Scientist: The target is a sulfotransferase domain-containing protein from a viral metagenome, and the binder is an antibody Fv, numbered sequentially along each chain.

Target: MPYFKNDTINLLFIHIPKTGGSSVEFYFSNKFDVPLNNNSLYLFIDDEIKLTKNILVTSSLQHLTYNQMIQNNHLFNIDFNDIKIITIVRNPYKRIISDLFYLEKINSTTSSEEAFDIINDYLVSDDVDNHNIPQYKFIIDENNKIISNISILKTETLTNNMNDLGYADFDRHDNVNINKVNYFDYLNNKSIEVINDFYHLDFVFFNYNKI

Starting design: VH: EVQLQQSGAELVKPGASVKLSCTASGFSITTFSMHWVKQRPEQGLEWIGRIQLRKGITKYDPKFQGKATITADTSSNTAYLQLSSLTSEDTAVYYCARGSPMRYWGQGTTLTVSS VL: DIVLTQSQKFMSTSVGDRVSVTCKASQNIILLLAWYQQKPGQSPKALIYSSTFRYSGVPDRFTGSGSGTDFTLTISNVQSEDLAEYFCQQFTSGLLTFGGGTKLEIK

Folding the sequences together gives this model.
């Protein structure tokens, strides 16, 4: 979850995977002159640093959940005074298919029946850098409540959302669907049922319609 | 068609090691978790462990730590189960299976450990 | 470790009956439970995933129910081909365990 801190900004970006967050990370890095590195919580944490018994994080620094960051804040030195917190959420159906393409678990020739089995296995996988975690779990506190001082943007309206936050020079040339795929071609009725169940609270909390 | 073809029956002596194979067709083993399951008569099904090939991550049931080693060869699309320091308790049918939950299963390999 | 207990190891029934196979988890596993059928001399076959959802080709007479710690596989209108051993399995977070199994005999 990249952290942008200098004399003019104190901003935490909770980067939920496959929501278009890279465009926002590069935008903030350039706008505030804060490099994307370990100090800004962008890269993987070194295994030697994890050798302390208190580090249970297996994800990259970029894809930490809020709770994972809080439990390890002694390593990150985040100043919570007057902090701005921003995240991006996405339609759960599109997000999972986007990730299956990114992880090379599917391609343009994958049938919806094959994709169904891949989805089931993906949802319980440990080797996907937090990509399969429900989006709301990135932004809940230790009491399982969504953190109150967060701006929640949507991939589908990201340019307008960024403009409304005062970033009018943000121009998203985001995740053009390079393969020009219809994401719903990879989902059969059984896949939709599994996604509706597993990501149920993402639909509820972020007002996405189940199909 | 998805198929898991396991190696043939093995008869081995106590104290030896054995390496069982499971060759996949109709899919790539890099796409799914690959599991191994033990079944002794009257003992039911015992999950041994799995491999996830994106990062080569293995997990084992604690009972099989030090007994079992799961590996794979992506070029041959084959998963392996190595069992070490064999005893009569290792006499069983061993299954490979694809995915979580395990939708597709191999035909099983009978291992007999006998002096 | 999550222990799954199938309290009845053996059950006997007749064609046309309704039977229920139970599975109890030692801790909350939400809905992450599957059911398998193993006929004599065959590999296990997956019936149910995520507690209630049937795989394609599984007859409607097989119904899964339950959440948390208490799960049930119900077979309505039992057929002679339902002679098998039935296993529950949890698949939380990459560590998998099976129940002890329930052998169903058809009279």
């Amino acid at each position: 979850m990249p952290y942008f801190k200098n004399d003019t900004i104190n901003l935490l970006f909770i980067h939920i995977p496959k929501t278009g967050g890279s465009s926002v990370e590069f935008y903030f890095s350039n706008k505030f002159d804060v490099p994307l590195n370990n100090n800004s919580l962008y890269l993987f944490i070194d295994d030697e640093i994890k050798l302390t018994k208190n580090i249970l994080v297996t994800s990259s620094l970029q894809h930490l959940t809020y709770n994972q960051m809080i439990q390890n804040n002694h390593l990150f030195n985040i100043d919570f005074n007057d902090i701005k917190i921003i995240t991006i959420v996405r339609n759960p159906y599109k997000r999972i298919i986007s990730d299956l393409f990114y992880l090379e678990k599917i391609n343009s020739t994958t049938s919806s029946e094959e994709a169904f089995d891949i989805i089931n296995d993906y949802l319980v996988s440990d080797d996907v850098d937090n990509h399969n975690i429900p989006q709301y779990k990135f932004i809940i506190d230790e009491n399982n409540k969504i953190i109150s001082n967060i701006s929640i943007l949507k991939t589908e309206t990201l340019t307008n959302n960024m403009n409304d936050l005062g970033y009018a020079d943000f121009d998203r040339h985001d995740n053009v669907n390079i393969n020009k795929v219809n994401y719903f071609d990879y989902l059969n009725n059984k896949s939709i049922e599994v996604i509706n169940d597993f990501y149920h609270l993402d639909f509820v909390f972020f007002n996405y319609n189940k199909i | 068609e998805v198929q898991l073809q396991q190696s043939g029956a093995e008869l081995v002596k106590p104290g030896a090691s054995v390496k069982l194979s499971c060759t996949a067709s109709g899919f790539s083993i890099t796409t799914f978790s690959m599991h191994w399951v033990k079944q002794r008569p009257e003992q039911g099904l015992e999950w041994i462990g799995r491999i996830q090939l994106r990062k080569g991550i293995t997990k084992y049931d604690p009972k099989f730590q030090g007994k079992a080693t799961i590996t794979a060869d992506t070029s041959s699309n084959t998963a392996y189960l190595q069992l070490s320091s064999l005893t009569s308790e290792d006499t069983a049918v061993y299954y490979c299976a694809r995915g979580s939950p395990m939708r597709y299963w191999g035909q099983g390999t009978t291992l007999t450990v006998s002096s | 470790d999550i222990v799954l207990t199938q309290s009845q190891k053996f059950m006997s029934t007749s064609v046309g009956d309704r039977v229920s196979v139970t599975c109890k988890a030692s801790q909350n596993i939400i809905l992450l439970l599957a059911w398998y059928q193993q006929k004599p001399g065959q590999s296990p076959k997956a019936l149910i995933y995520s507690s209630t959802f049937r795989y394609s080709g599984v007859p409607d007479r097989f119904t899964g129910s339950g959440s948390g710690t208490d799960f049930t596989l119900t077979i309505s209108n039992v057929q002679s081909e339902d002679l098998a051993e039935y296993f529950c399995q949890q698949f939380t977070s990459g560590l998998l365990t099976f129940g002890g199994g329930t052998k169903l005999e058809i009279k």

How does it sit?

Colleague: Every structure and outcome here is computed, and none is measured. The heavy chain covers an acidic stretch of the target. Heavy R98 and R103 form salt bridges with target D117, heavy S33 and S100 hydrogen-bond to target D121, and heavy R50 and K59 pair with target D126. Light Y49, F53 and F91 rest against target F116, E193 and V124, respectively.

Scientist: Take light L32F, where the leucine in CDR-L1 has no steady target contact. True or false: this mutant and the starting design bind about equally?

Colleague: False; it is predicted to bind worse. Its placement is uncertain, so contacts don't explain the loss, though the ring may crowd its neighbors.

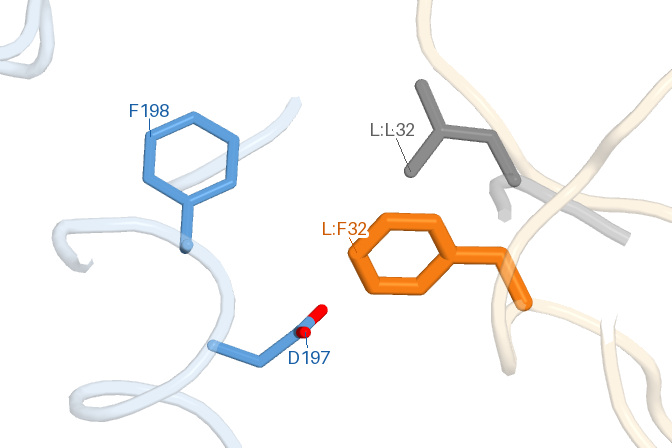
Light L32F near target D197 and F198, with the old side chain gray, the new one orange and target residues blue. Throughout, dashed lines are the polar contacts of just the one model drawn; a bond that most other predictions lack is treated as absent in the text.

Scientist: Heavy R98G replaces a salt-bridge partner of target D117, and light Y55D replaces a tyrosine with no lasting contact. What do they do to binding?

Colleague: They weaken predicted binding greatly, leaving no reliable pose. Losing a positive charge and adding a negative one could each hurt against this acidic surface, so the starting design remains the incumbent.

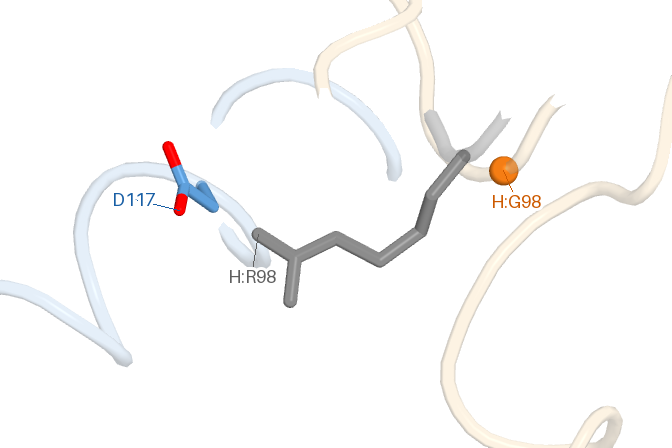
Heavy R98G with target D117.

Scientist: Heavy T31 in CDR-H1 hydrogen-bonds through its backbone to target K105 and lies against K105 and I118. Combine heavy T31K with light Y55I, at that noncontacting tyrosine. Which binds more tightly, mutant or incumbent?

Colleague: Neither; they look equivalent in the prediction, and the incumbent stays. The lysine keeps the K105 contacts but loses I118, light I55 stays clear of the target, and light F53 gains target V194. A backbone bond needs no particular side chain, which may explain the tolerance.

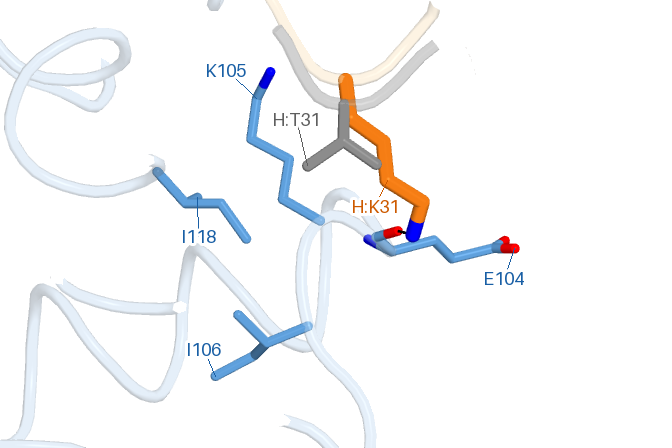
Heavy T31K near target E104, K105 and I118.

Scientist: Now heavy T31L, again beside target K105 and I118, comes with light L31Y, where the leucine grazes target D197. Does this make a weaker binder?

Colleague: Yes, it is predicted to be weaker. The pose is unresolved, and although both side chains grow, neither can be singled out.

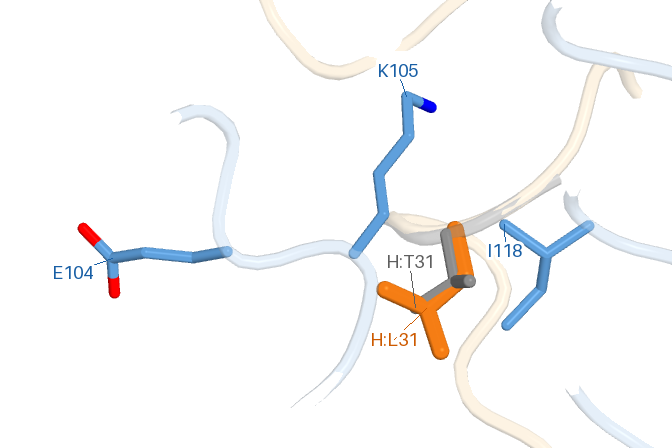
Heavy T31L near target E104, K105 and I118.

Scientist: Heavy S100 in CDR-H3 hydrogen-bonds to target D121, and light Y49 in the framework touches target F116. Is it true that heavy S100R with light Y49N binds about as well as the incumbent?

Colleague: False; predicted binding is far worse, with no dependable placement. Arginine complements aspartate in charge but may not fit the serine's space, and asparagine gives up an aromatic contact.

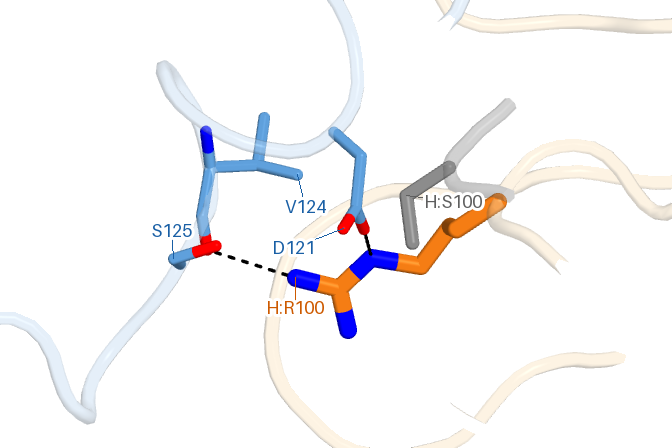
Heavy S100R near target D121, V124 and S125.

Scientist: Heavy S33K and S100I replace the serines that hydrogen-bond to target D121 through backbone and side chain. What happens to binding?

Colleague: It is expected to fall sharply, and the complex has no settled geometry. Both swaps replace a small hydroxyl group with bulk, which probably disrupts the close fit around D121.

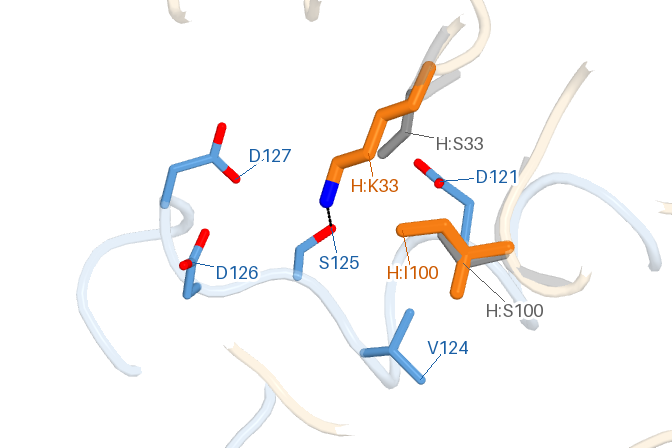
Heavy S100I and S33K near target D121, V124, S125 and D126.

Scientist: Heavy F32 lies against target D117, I118 and D121. Pair heavy F32A with heavy S33K, at the neighboring D121 partner. Does mutant or incumbent bind more tightly?

Colleague: The incumbent, by a wide predicted margin. The mutant cannot be placed reliably. Alanine removes the ring's packing surface, but S33K also appears in the previous mutant and could account for the loss.

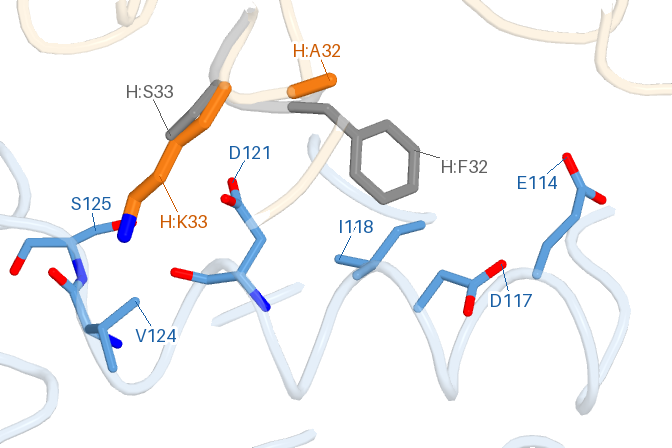
Heavy F32A and S33K, overlaid on the earlier design's pose, near target D117, I118 and D121.

Scientist: Heavy R103 in CDR-H3 lies against target D117 and forms a salt bridge with it. Does heavy R103Y alone weaken the binder?

Colleague: Yes, greatly, by prediction, and no convincing pose emerges. A large, rigid phenol ring may be unable to meet D117 from this position.

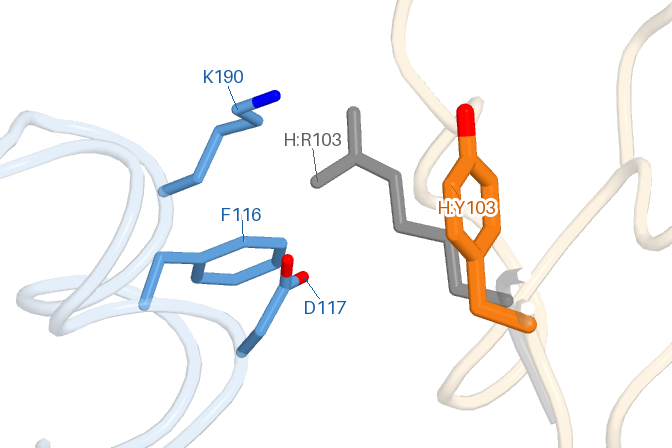
Heavy R103Y near target F116, D117 and K190.

Scientist: Heavy R103H replaces that same partner of target D117. True or false: it binds about as well as the incumbent?

Colleague: False; it is predicted to bind better and becomes the incumbent. Histidine stays against D117 and hydrogen-bonds to it, so a salt bridge is evidently dispensable here. Its compact polar ring may fit better than either arginine or tyrosine.

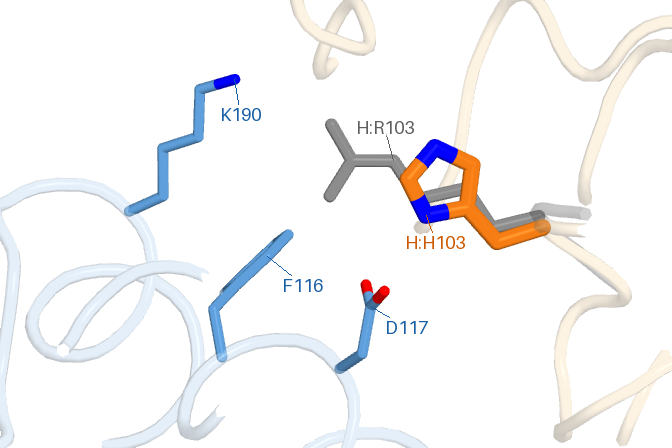
Heavy R103H near target F116, D117 and K190.

Scientist: Also in CDR-H3, heavy G99 brushes target D121 and heavy Y104 brushes target D117. What do heavy G99Y and Y104E do?

Colleague: They weaken modelled binding severely and leave the pose in doubt. Tyrosine may overfill the glycine's space or alter the loop, while glutamate could repel D117.

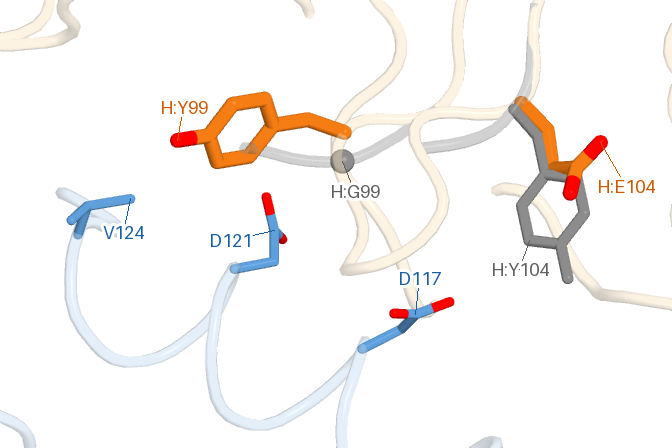
Heavy G99Y and Y104E, overlaid on the earlier design's pose, near target D117, D121 and V124.

Scientist: Consider heavy T31V, beside target K105 and I118, with light L31K, where leucine only skims target D197. Which binds more tightly, this mutant or the incumbent?

Colleague: The mutant, according to the prediction, and both swaps carry forward. Valine keeps the backbone bond to K105 and the packing against K105 and I118, while lysine forms a salt bridge with D197. Valine resembles threonine in shape, and lysine offers a charge that leucine and tyrosine lack. Either or both could supply the gain.

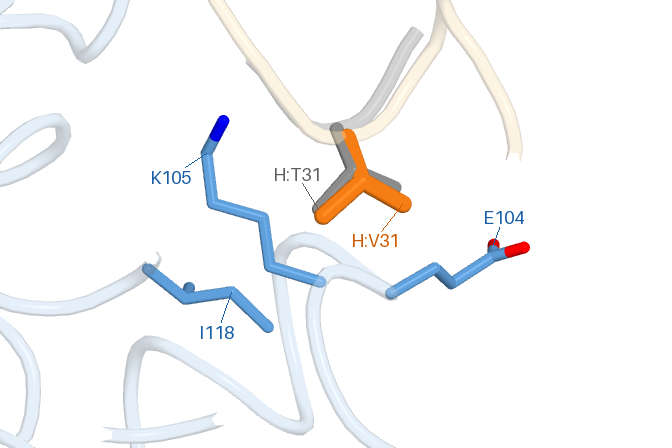
Heavy T31V near target E104, K105 and I118.

Scientist: Light I30 in CDR-L1 makes no persistent target contact. Does light I30L make a weaker binder?

Colleague: No, predicted binding is essentially unchanged, and the swap is not kept. Leucine also stays off the target, though light Y49 picks up target V194. A conservative change outside the contact surface plausibly matters little.

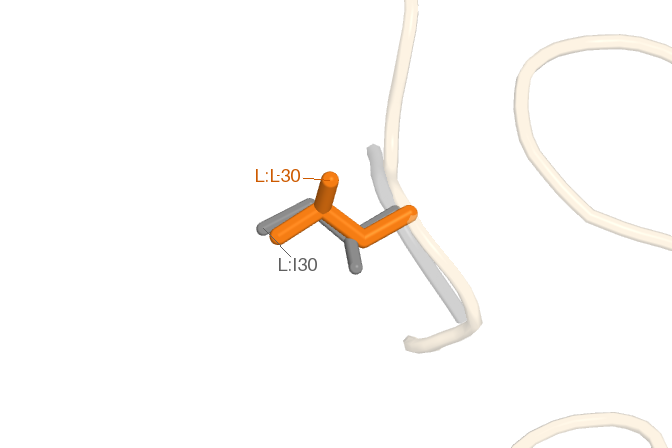
Light I30L, with no target residue close enough to be drawn.

Scientist: Heavy R98 pairs with target D117, and light F53 in CDR-L2 rests on target E193. Would it be true to say heavy R98S with light F53L binds about like the incumbent?

Colleague: No, it is predicted to bind far worse, without a trustworthy pose. Both mutants lacking heavy R98 fare badly, suggesting its salt bridge matters, but each carries another swap, here the loss of an aromatic ring.

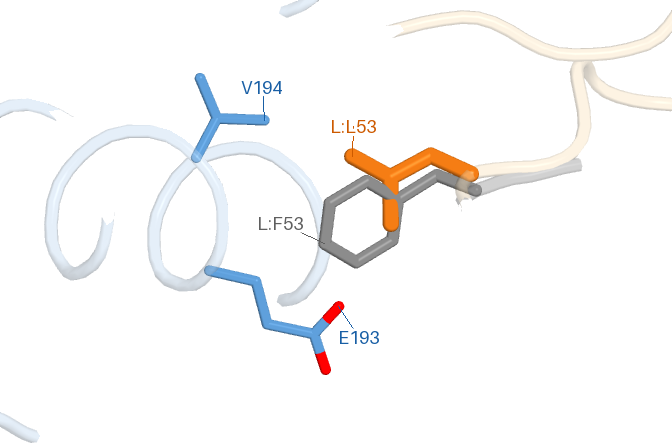
Light F53L, overlaid on the earlier design's pose, near target E193 and V194.

Scientist: Heavy R54 in CDR-H2 touches target L103, and heavy G99 just reaches target D121. What is the effect of heavy R54Y with G99R?

Colleague: Computed binding drops steeply, and the arrangement is unclear. As with tyrosine, a large side chain at heavy 99 may lack room, even one whose charge suits D121. The share due to R54Y is unknown.

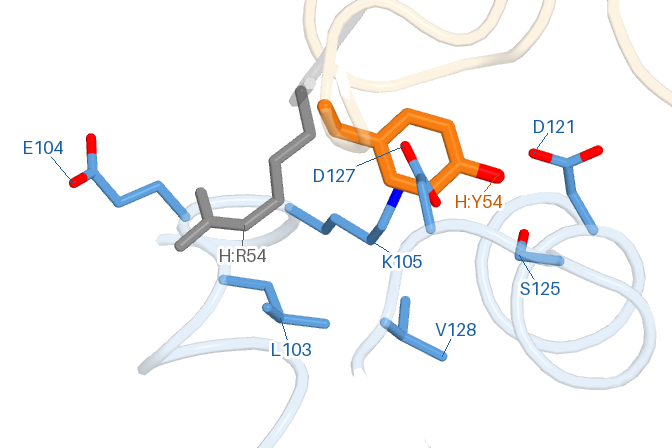
Heavy R54Y, overlaid on the earlier design's pose, near target L103, E104, K105 and D127.

Scientist: Heavy F32 covers target D117, I118 and D121, and light Y55 now lightly contacts target D117 and K190. Between the incumbent and heavy F32H with light Y55E, which binds more tightly?

Colleague: The incumbent is predicted to bind much more tightly, and the mutant's position is undetermined. Histidine may pack less well against I118, and glutamate could repel D117. Both mutants with an acid at light 55 lose heavily while the one with isoleucine holds steady, though none isolates that position.

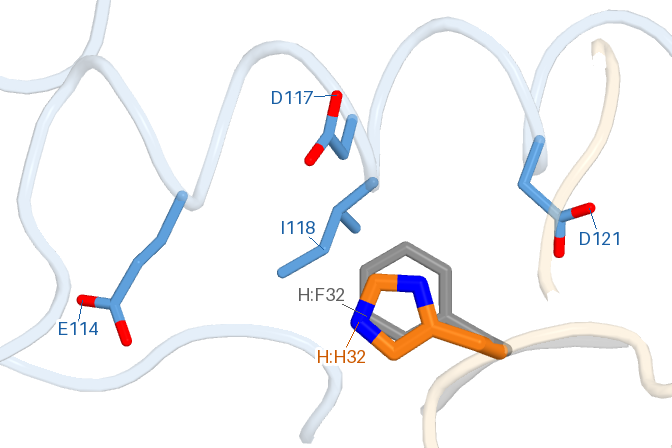
Heavy F32H near target E114, D117, I118 and D121.

Scientist: Light F53 rests on target E193, and light F91 in CDR-L3 now makes only glancing contact with target V124. Do light F53Y and F91Y weaken the binder?

Colleague: No, they are predicted to strengthen it, and both are kept. Light Y53 retains E193 and also touches and hydrogen-bonds to target D197, while light Y91 settles against V124. Heavy P101 gains target N120, light Y49 gains target K190 and V194, and light R54 loses a backbone hydrogen bond to K190. Keeping the rings while adding hydroxyls probably suits this partly polar surface, but the credit cannot be divided.

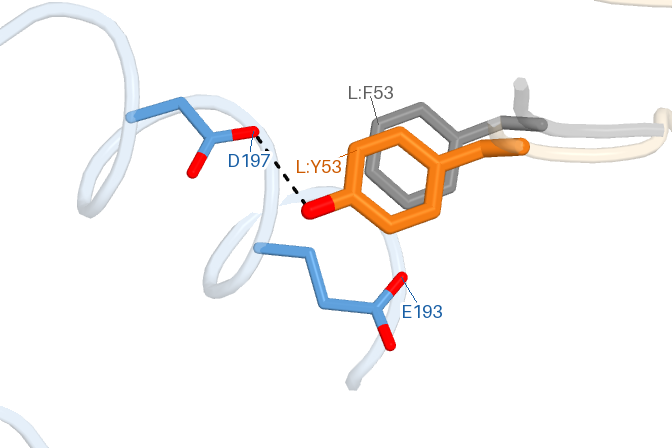
Light F53Y with target E193 and D197.

Scientist: Which design comes out best overall?

Colleague: That last mutant, carrying heavy T31V and R103H with light L31K, F53Y and F91Y. It is predicted to bind far better than the start, with moderate confidence in its interface.

Final design: VH: EVQLQQSGAELVKPGASVKLSCTASGFSITVFSMHWVKQRPEQGLEWIGRIQLRKGITKYDPKFQGKATITADTSSNTAYLQLSSLTSEDTAVYYCARGSPMHYWGQGTTLTVSS VL: DIVLTQSQKFMSTSVGDRVSVTCKASQNIIKLLAWYQQKPGQSPKALIYSSTYRYSGVPDRFTGSGSGTDFTLTISNVQSEDLAEYFCQQYTSGLLTFGGGTKLEIK

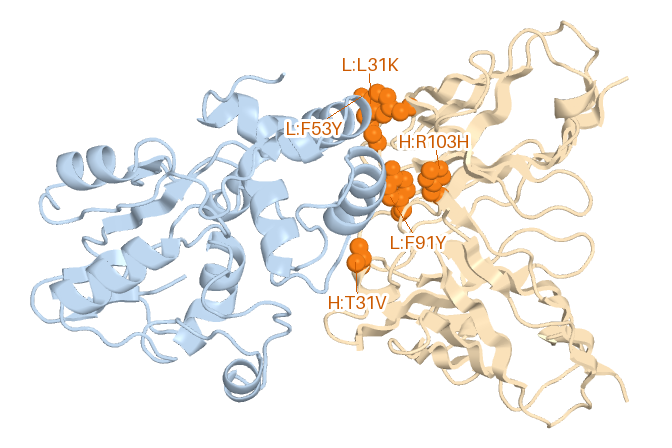
The whole final complex, with the target pale blue, the binder pale orange and side chains that differ from the start as orange spheres.

Scientist: So what does this target want from a binder?

Colleague: The predictions favor positive charges and hydrogen-bond donors, sized to fit around its aspartates. Target D117 takes arginine at heavy 98 and histidine at heavy 103, the only gain traced to a single swap. Target D121 takes small serines at heavy 33 and 100, with glycine at heavy 99. Target D126 pairs with heavy R50 and K59, which are never varied, and target D197 with lysine at light 31 and tyrosine at light 53. Packing comes from heavy V31 and F32 against target I118, light Y49 against target F116, and light Y91 against target V124.

The predictions disfavor bulk around D121, even positively charged bulk, along with acids near D117, removal of heavy R98 and loss of the contacting aromatic rings. Those cautions rest on paired swaps, whereas tyrosine at heavy 103 and phenylalanine at light 32 each lower predicted binding on their own.